The target was the YubB ferredoxin-like domain-containing protein from bacteria.

Target sequence: MGYRSEVGFACDPIVKEIIKTVSEWNKDLRQLINDGDDLTHDKEQGRWRWDWVKWYEGYPEIDTMERIMQFVENAEMQGLSYDSFGFIRIGEDYGDIEQKGAPFEFDLYVNRSVEI

Starting nanobody, numbered sequentially along the chain: QVQLQESGGGLVQAGGSLRLSCAASGSTFSELIAGWYRQAPGKEREFVAGISDEGSTKYADSVKGRFTISRDNAKNTVYLQMNSLKPEDTAVYYCAVESPRDVPLFLYSGKGYAYWGQGTQVTVSS

Here is the predicted structure of the unmutated complex.
């Protein structure tokens, strides 16, 4: 029960290392990452998917991941920029789509089709 | 609110050792990440070492192998054992704590930390 989302996340090696370090330091994020599907095609990039996740503000694992994205968007460390990651969340409600960073640069996109 | 008090600084000859202590007041210390920063005259404050609530550690490259961070949650205290000290380690050393949710700010920028100590001077003579 509860509202669910499908989430995709991809990132540069710098952001991947930050996520790895934070996962070693934060048990809630570590659980979120471990529960996701690691879909890394390029061994230097990070790439994860969650098919059925409560992506809720206030949940510690979600807040931590959101703060990482904010840290990257704000370029708080050398080598980071808005386009160092891509994020897409698709909720259960039709049209509930959220994007952050530069998902197109990581081949991360919303894919919908009509078959008649 | 958390208050932090550093101790253990002083003057030491190159090659020597010091152990810094940071006592925290407050009931949530065991749930926080903790660490040490340092600031030399005319330089920006830099990360030295950190320790998670579960005991995972991270060190700046300049101190790796020479410094060891540890914590004692029963005493609400974090320690920095500094061995093989060099003149370039001369700085004011600051203890800090932060929420595990703000690890990136704590480790990489220092902007997100919640509480700082007053600092303790470490001077390494040649």
């Amino acid at each position: 029960m509860g509202y669910r989302s499908e989430v995709g996340f991809a990132c540069d090696p710098i952001v991947k290392e930050i996520i790895k370090t934070v996962s070693e330091w934060n048990k809630d994020l570590r659980q979120l990452i471990n529960d996701g599907d690691d879909l890394t095609h390029d061994k230097e990039q990070g790439r994860w998917r969650w098919d059925w996740v409560k992506w809720y503000e206030g949940y510690p694992e979600i807040d931590t991941m959101e703060r990482i994205m904010q840290f990257v968007e704000n370029a708080e460390m050398q080598g980071l920029s808005y386009d160092s990651f891509g994020f897409i969340r698709i909720g259960e409600d039709y049209g509930d789509i959220e994007q952050k960073g530069a998902p197109f640069e990581f081949d991360l996109y919303v894919n919908r089709s009509v078959e008649i | 609110q958390v208050q932090l008090q550093e101790s253990g600084g002083g003057l030491v000859q190159a090659g020597g050792s010091l152990r810094l202590s940071c006592a925290a007041s407050g009931s949530t210390f065991s749930e926080l990440i903790a660490g040490w920063y340092r600031q030399a005259p005319g330089k920006e404050r830099e990360f030295v070492a950190g320790i998670s609530d579960e005991g995972s550690t991270k060190y700046a490259d300049s101190v790796k192998g020479r410094f060891t961070i540890s914590r004692d949650n029963a005493k609400n205290t974090v320690y920095l054992q500094m061995n093989s000290l060099k003149p370039e380690d001369t700085a004011v050393y600051y203890c800090a704590v932060e929420s595990p949710r703000d690890v990136p700010l704590f480790l990489y920028s220092g902007k997100g930390y919640a509480y700082w100590g007053q600092g303790t001077q470490v001077t390494v003579s040649s």

All structures and binding outcomes were predicted by computer, and none was measured.

## Variant 1: R101Y/Y108F

R101Y/Y108F was predicted to render the binder far less potent than the starting design, which remained the template. In the binder's CDR3, R101 had formed a salt bridge with target D63 and lain against P60 and the like-charged R67, while Y108 had rested on target I18, F71 and M77. The mutations removed a charge and a hydroxyl group, but the variant could not be placed reliably on the target, and neither could be blamed individually.

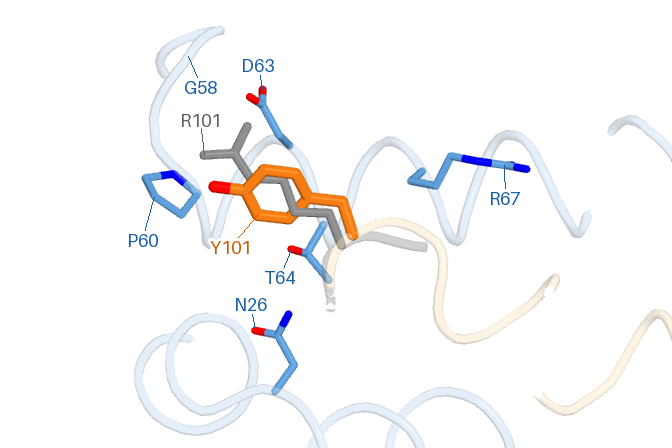
R101Y near target P60, D63 and R67, with the old side chain in gray, the new one in orange and target residues in blue. In every panel, a dashed line is a polar contact in that particular model; some don't hold up in repeat predictions, and the text doesn't count them.

## Variant 2: S52E/L107I

Due to S52E/L107I, the predicted interaction was severely undermined. Binder S52 in CDR2 and L107 in CDR3 had both touched target W25, and no dependable binding geometry emerged after their replacement. A larger, charged glutamate may have been unwelcome beside the indole ring, or isoleucine may have branched too near the backbone to fit as leucine had.

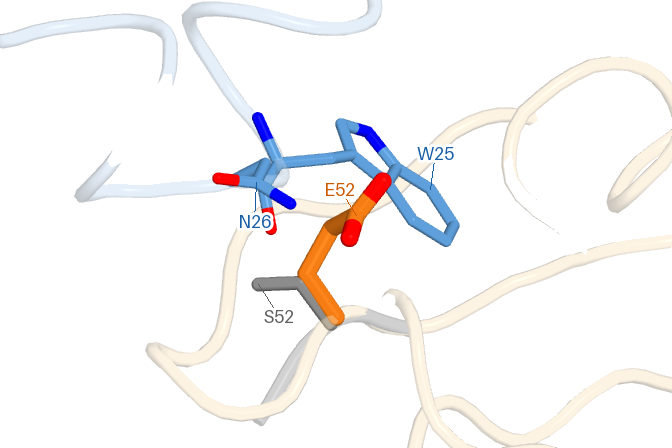
S52E near target W25 and N26, with the variant laid onto the earlier design's pose.

## Variant 3: P100Y

According to the prediction, the P100Y variant bound the target far worse than the template. The backbone of binder P100, in CDR3, had formed a hydrogen bond with target N26, whereas the variant's position on the target was uncertain. Tyrosine could in principle have made the same bond, so its bulk or the loss of proline's rigidity was the likelier cause.

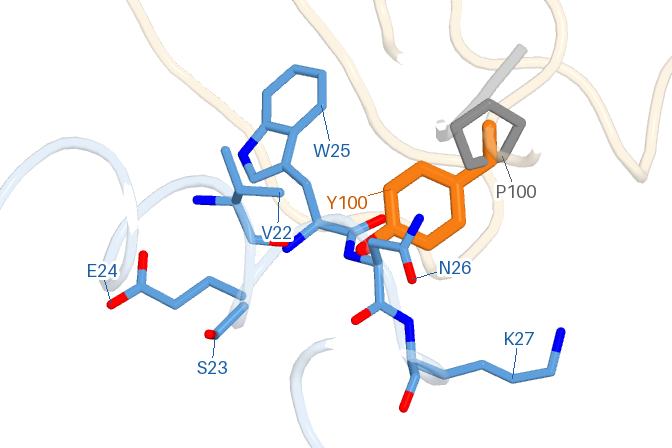
P100Y near target W25, N26 and K27, with the variant superimposed on the earlier design's pose.

## Variant 4: V103F

When V103F was introduced, the prediction showed looser binding. Valine at this CDR3 position had nestled against both V22 and W25 of the target, but phenylalanine retained only W25. Binder R101 also exchanged its packing against target R67 for a backbone hydrogen bond. The site appeared to suit a compact hydrophobic side chain better than an aromatic ring.

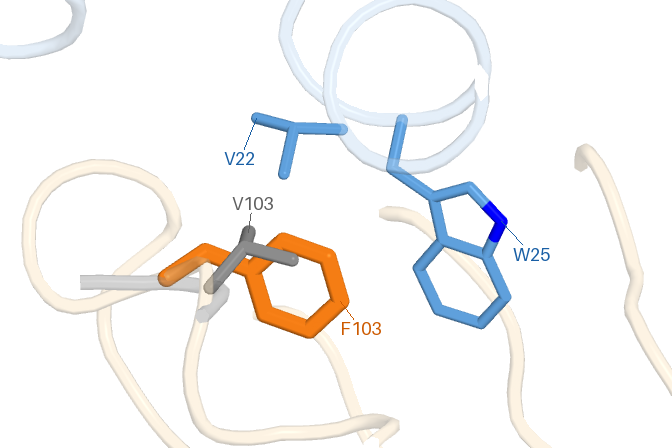
V103F beside target V22 and W25.

## Variant 5: L105W/Y108V

Here L105W/Y108V was examined, and predicted binding was greatly diminished by it. Binder L105 had lain against target F71 and E76, and Y108 had covered target I18, F71 and M77. No convincing complex was obtained for the variant. Tryptophan may have crowded this largely hydrophobic patch, or valine may have been too short to cover it.

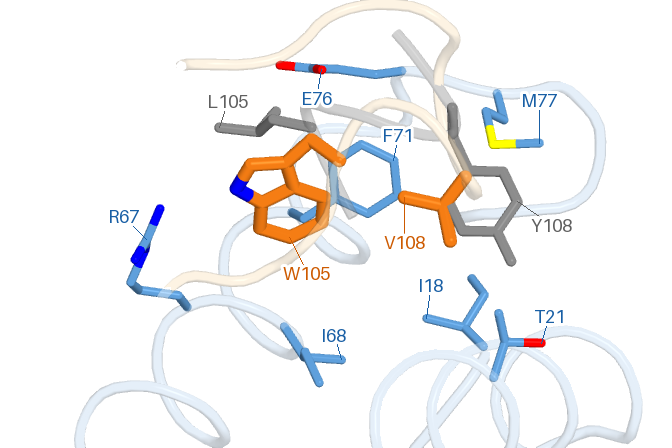
L105W and Y108V near target I18, F71, E76 and M77.

## Variant 6: E98A

E98A was predicted to render the binder more potent than the template, and the mutation was carried forward. Neither glutamate nor alanine at this position near the start of CDR3 made a lasting contact with the target, so the contacts did not explain the gain. Removing a negative charge may have eased the approach to an acidic target, or altered how the loop settled.

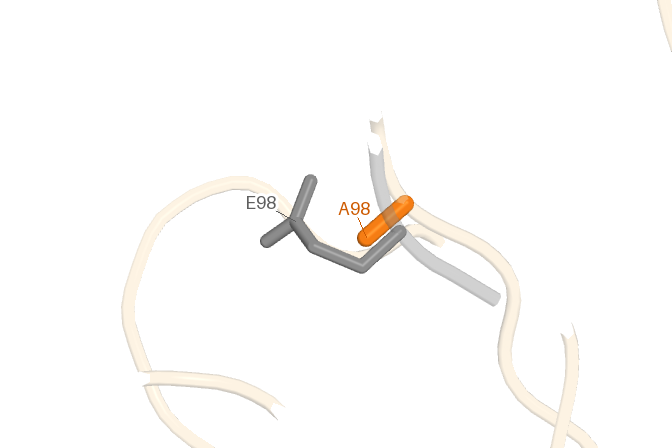
E98A, with no target residue close enough to be drawn.

## Variant 7: P104Q

Due to P104Q, the predicted interaction was reinforced, and the template became E98A/P104Q. Proline in the binder's CDR3 had touched target V22 and F71, whereas glutamine kept only F71. Elsewhere, binder Y108 gained a hydrogen bond to target T21, and binder R101 lost its salt bridge with target D63. Releasing the proline's constraint may have let the loop shift and brought the tyrosine hydroxyl within reach of its partner.

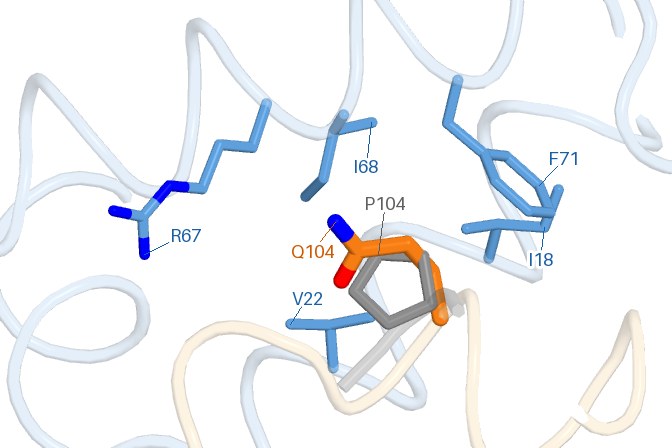
P104Q near target V22, R67 and F71.

## Variant 8: Q104F/L105W

According to the prediction, the Q104F/L105W variant bound far worse than the template. Both original side chains had rested on target F71. F104 spread across target I18, R67, I68 and F71, while W105 left F71 for R67.

Although binder E54 gained a salt bridge with target K27, binder Y108 lost target M77, and the salt bridge between binder K111 and target E76 disappeared. So did the hydrogen bond from binder S56 to the backbone of target E24. The two large rings together seemed to have displaced the binder.

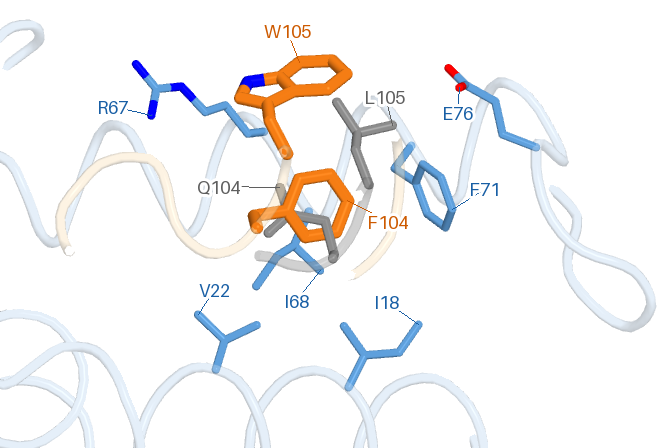
Q104F and L105W among target I18, R67, I68, F71 and E76.

## Variant 9: Q104M

With Q104M introduced, the modelled binding became looser. Methionine reached target R67 and I68 as well as the F71 that glutamine had touched, and binder R101 gained a backbone hydrogen bond to R67. However, binder K111 and S56 again lost their links to target E76 and E24. As with F104, wider hydrophobic contact at this position may have come at the expense of the fit elsewhere.

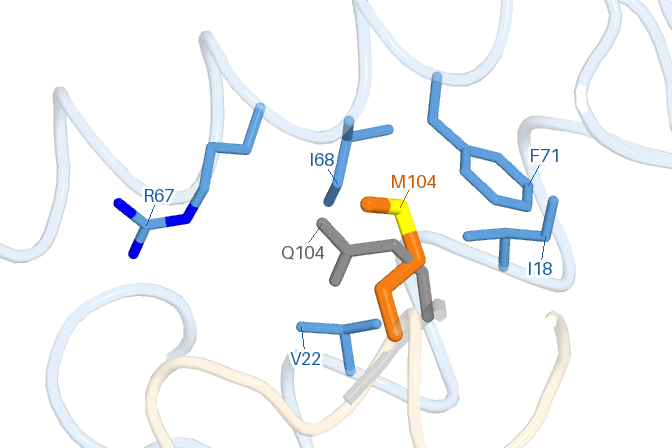
Q104M near target R67, I68 and F71.

## Variant 10: R101N

Here R101N was examined. Predicted binding was essentially unaffected, and the template was kept. Binder R101 had placed its positive charge against that of target R67, while the neutral asparagine stayed in contact and hydrogen bonded to R67 through both side chain and backbone. Binder S56 lost its bond to target E24. These changes may have offset one another, and arginine appeared dispensable here.

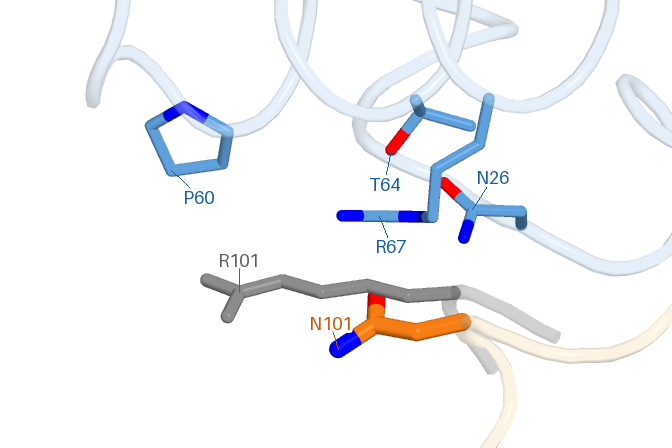
R101N near target P60, T64 and R67.

## Variant 11: E54D

E54D was predicted to render the binder far less potent than the template. Glutamate in the binder's CDR2 had formed a salt bridge with target R30, but aspartate found no stable partner. Binder K58 also replaced S56 against target W25. Aspartate carries the same charge on a side chain one methylene shorter, which suggested that reach mattered and that the neighbouring contacts shifted when it fell short.

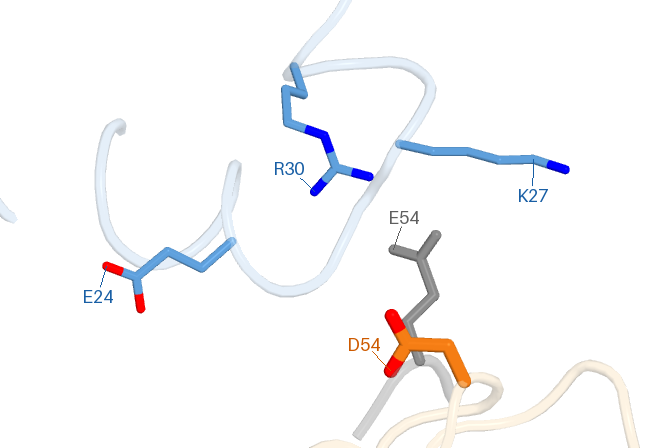
E54D near target E24, K27 and R30.

## Variant 12: L107F

Due to L107F, the predicted interaction was strongly undermined. Phenylalanine preserved leucine's contact with target W25 and added T21, which binder Y108 also came to rest against. Binder R101 regained target P60 and D63, but binder S56 and K111 lost their bonds to target E24 and E76. The larger ring probably forced CDR3 to sit differently, for which the new contacts did not compensate.

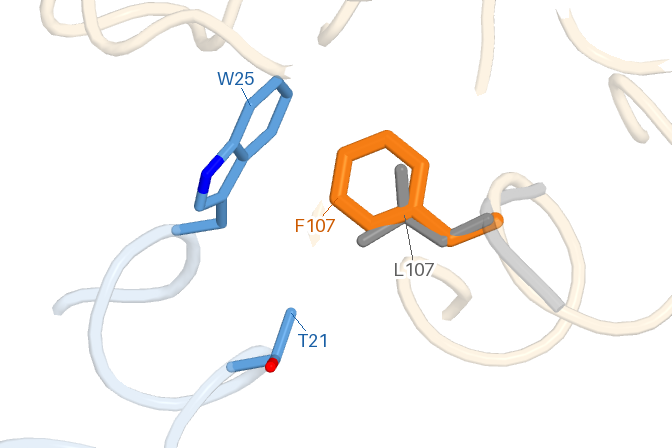
L107F beside target T21 and W25.

## Variant 13: S109A/Y113A

According to the prediction, the S109A/Y113A variant bound better than the template, and both CDR3 mutations were carried forward. Binder residue 109 only grazed target F71 and E76 before and after, and residue 113 had no persistent target contact in either form. Binder R101 gained a backbone hydrogen bond to target R67, while binder S56 lost its bond to target E24.

Both changes had also occurred in less favored variants, so they did not explain the gain. An effect on loop shape was possible, but could not be assigned to either alanine.

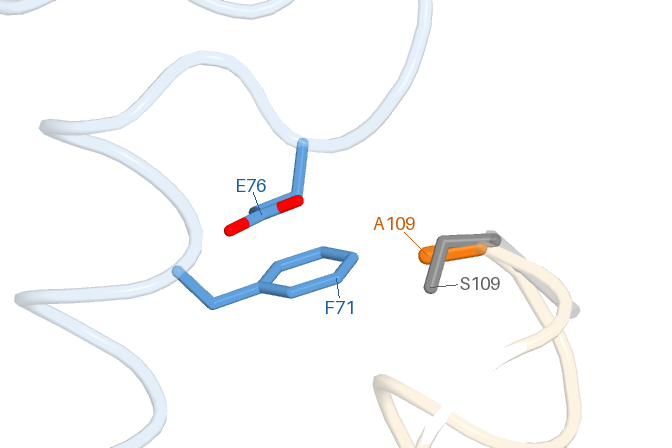
S109A near target F71 and E76.

## Variant 14: E54R/D102V

When E54R/D102V was introduced, looser binding was predicted. Binder E54 and D102 had formed salt bridges with target R30 and R67, respectively. R54 instead set a positive charge near R30, and V102 made no sustained contact. The decline was consistent with a preference for acidic partners at these arginines. It was nevertheless milder than with E54D, so losing the R30 bridge probably did not account for all of that earlier drop.

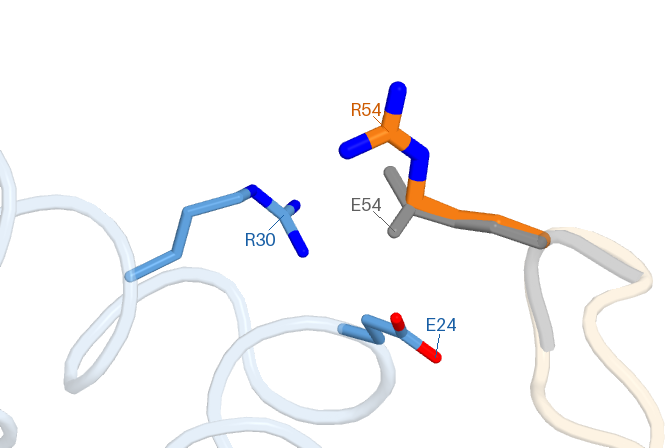
E54R near target E24 and R30.

## Variant 15: V103Y

Here V103Y was examined, and predicted binding was sharply diminished by it. Binder V103 had fitted against target V22 and W25, whereas the tyrosine variant could not be positioned with any certainty. Together with V103F, this suggested too little room for an aromatic ring, with the polar hydroxyl perhaps adding a further penalty.

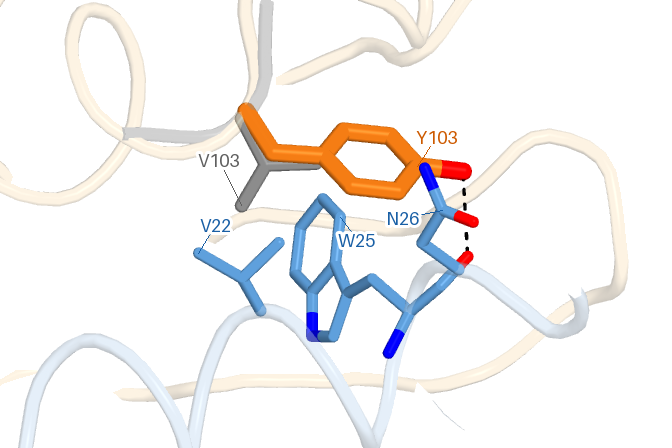
V103Y near target V22, W25 and N26.

## Variant 16: L105Q

L105Q was predicted to leave the binder about as potent as the template, and was not adopted. Leucine had touched target F71 and E76. Glutamine kept only F71, against which binder A109 now also settled. The position thus seemed to accept a medium-sized side chain whether polar or hydrophobic, while tryptophan had appeared only in unfavorable pairs.

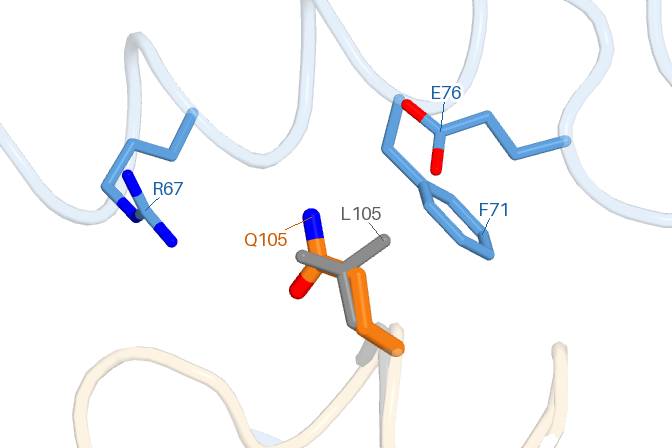
L105Q near target R67, F71 and E76.

## Variant 17: I33F/K111Y

Due to I33F/K111Y, the predicted interaction was badly undermined, and the template was retained. Binder I33 in CDR1 had leaned on target W25, and K111 in CDR3 had paired with target E76. The variant yielded no trustworthy arrangement on the target. Crowding at W25, loss of the salt bridge or both could have been responsible.

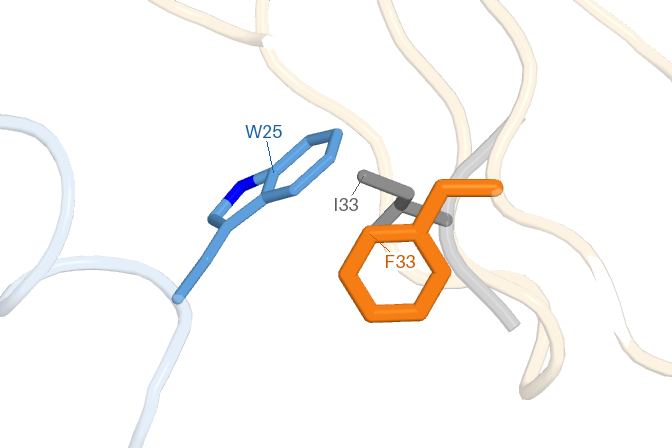
I33F beside target W25.

## What the predictions favored

The best design was E98A/P104Q/S109A/Y113A. It was predicted to bind far better than the starting nanobody, and its interface was modelled with confidence.

Final sequence: QVQLQESGGGLVQAGGSLRLSCAASGSTFSELIAGWYRQAPGKEREFVAGISDEGSTKYADSVKGRFTISRDNAKNTVYLQMNSLKPEDTAVYYCAVASPRDVQLFLYAGKGAAYWGQGTQVTVSS

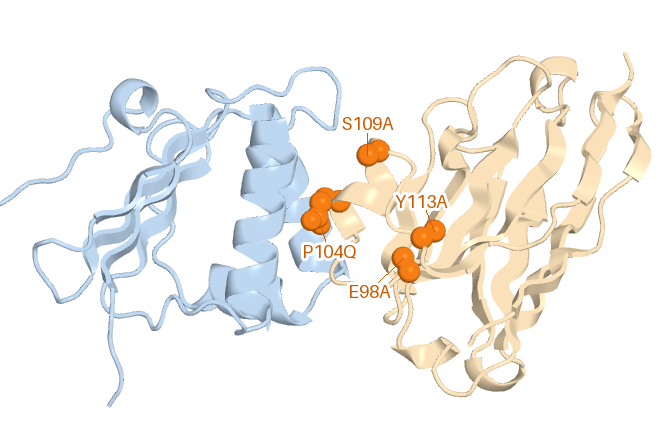
The whole final complex, with the target in pale blue, the binder in pale orange and the side chains that differ from the start as orange spheres.

The predictions favored a binder that surrounded target W25 with small or aliphatic side chains, supplied by I33, S52, S56, V103 and L107, with V103 also touching target V22. Beside these, binder P100 offered its backbone to target N26. At the patch around target F71, the favored arrangement was glutamine at binder position 104, leucine or glutamine at 105, and tyrosine at 108, which covered target I18, F71 and M77 and hydrogen bonded to T21.

Complementary charges accompanied this packing. Target R30 was best served by the full length of binder E54, while binder D102 paired with target R67 and binder K111 with target E76, although the latter two were changed only in double mutants. Position 101 accepted arginine or asparagine. Alanine was favored at 98, and jointly at 109 and 113, with little or no direct contact.

The main thing to avoid was added aromatic bulk, which lowered predicted binding on its own at binder positions 100, 103 and 107. Methionine at 104 and a shortened acid at 54 were also disfavored. Against this target, preserving the fit of CDR3 and the reach of the charged pairs appeared to matter more than enlarging the hydrophobic contact.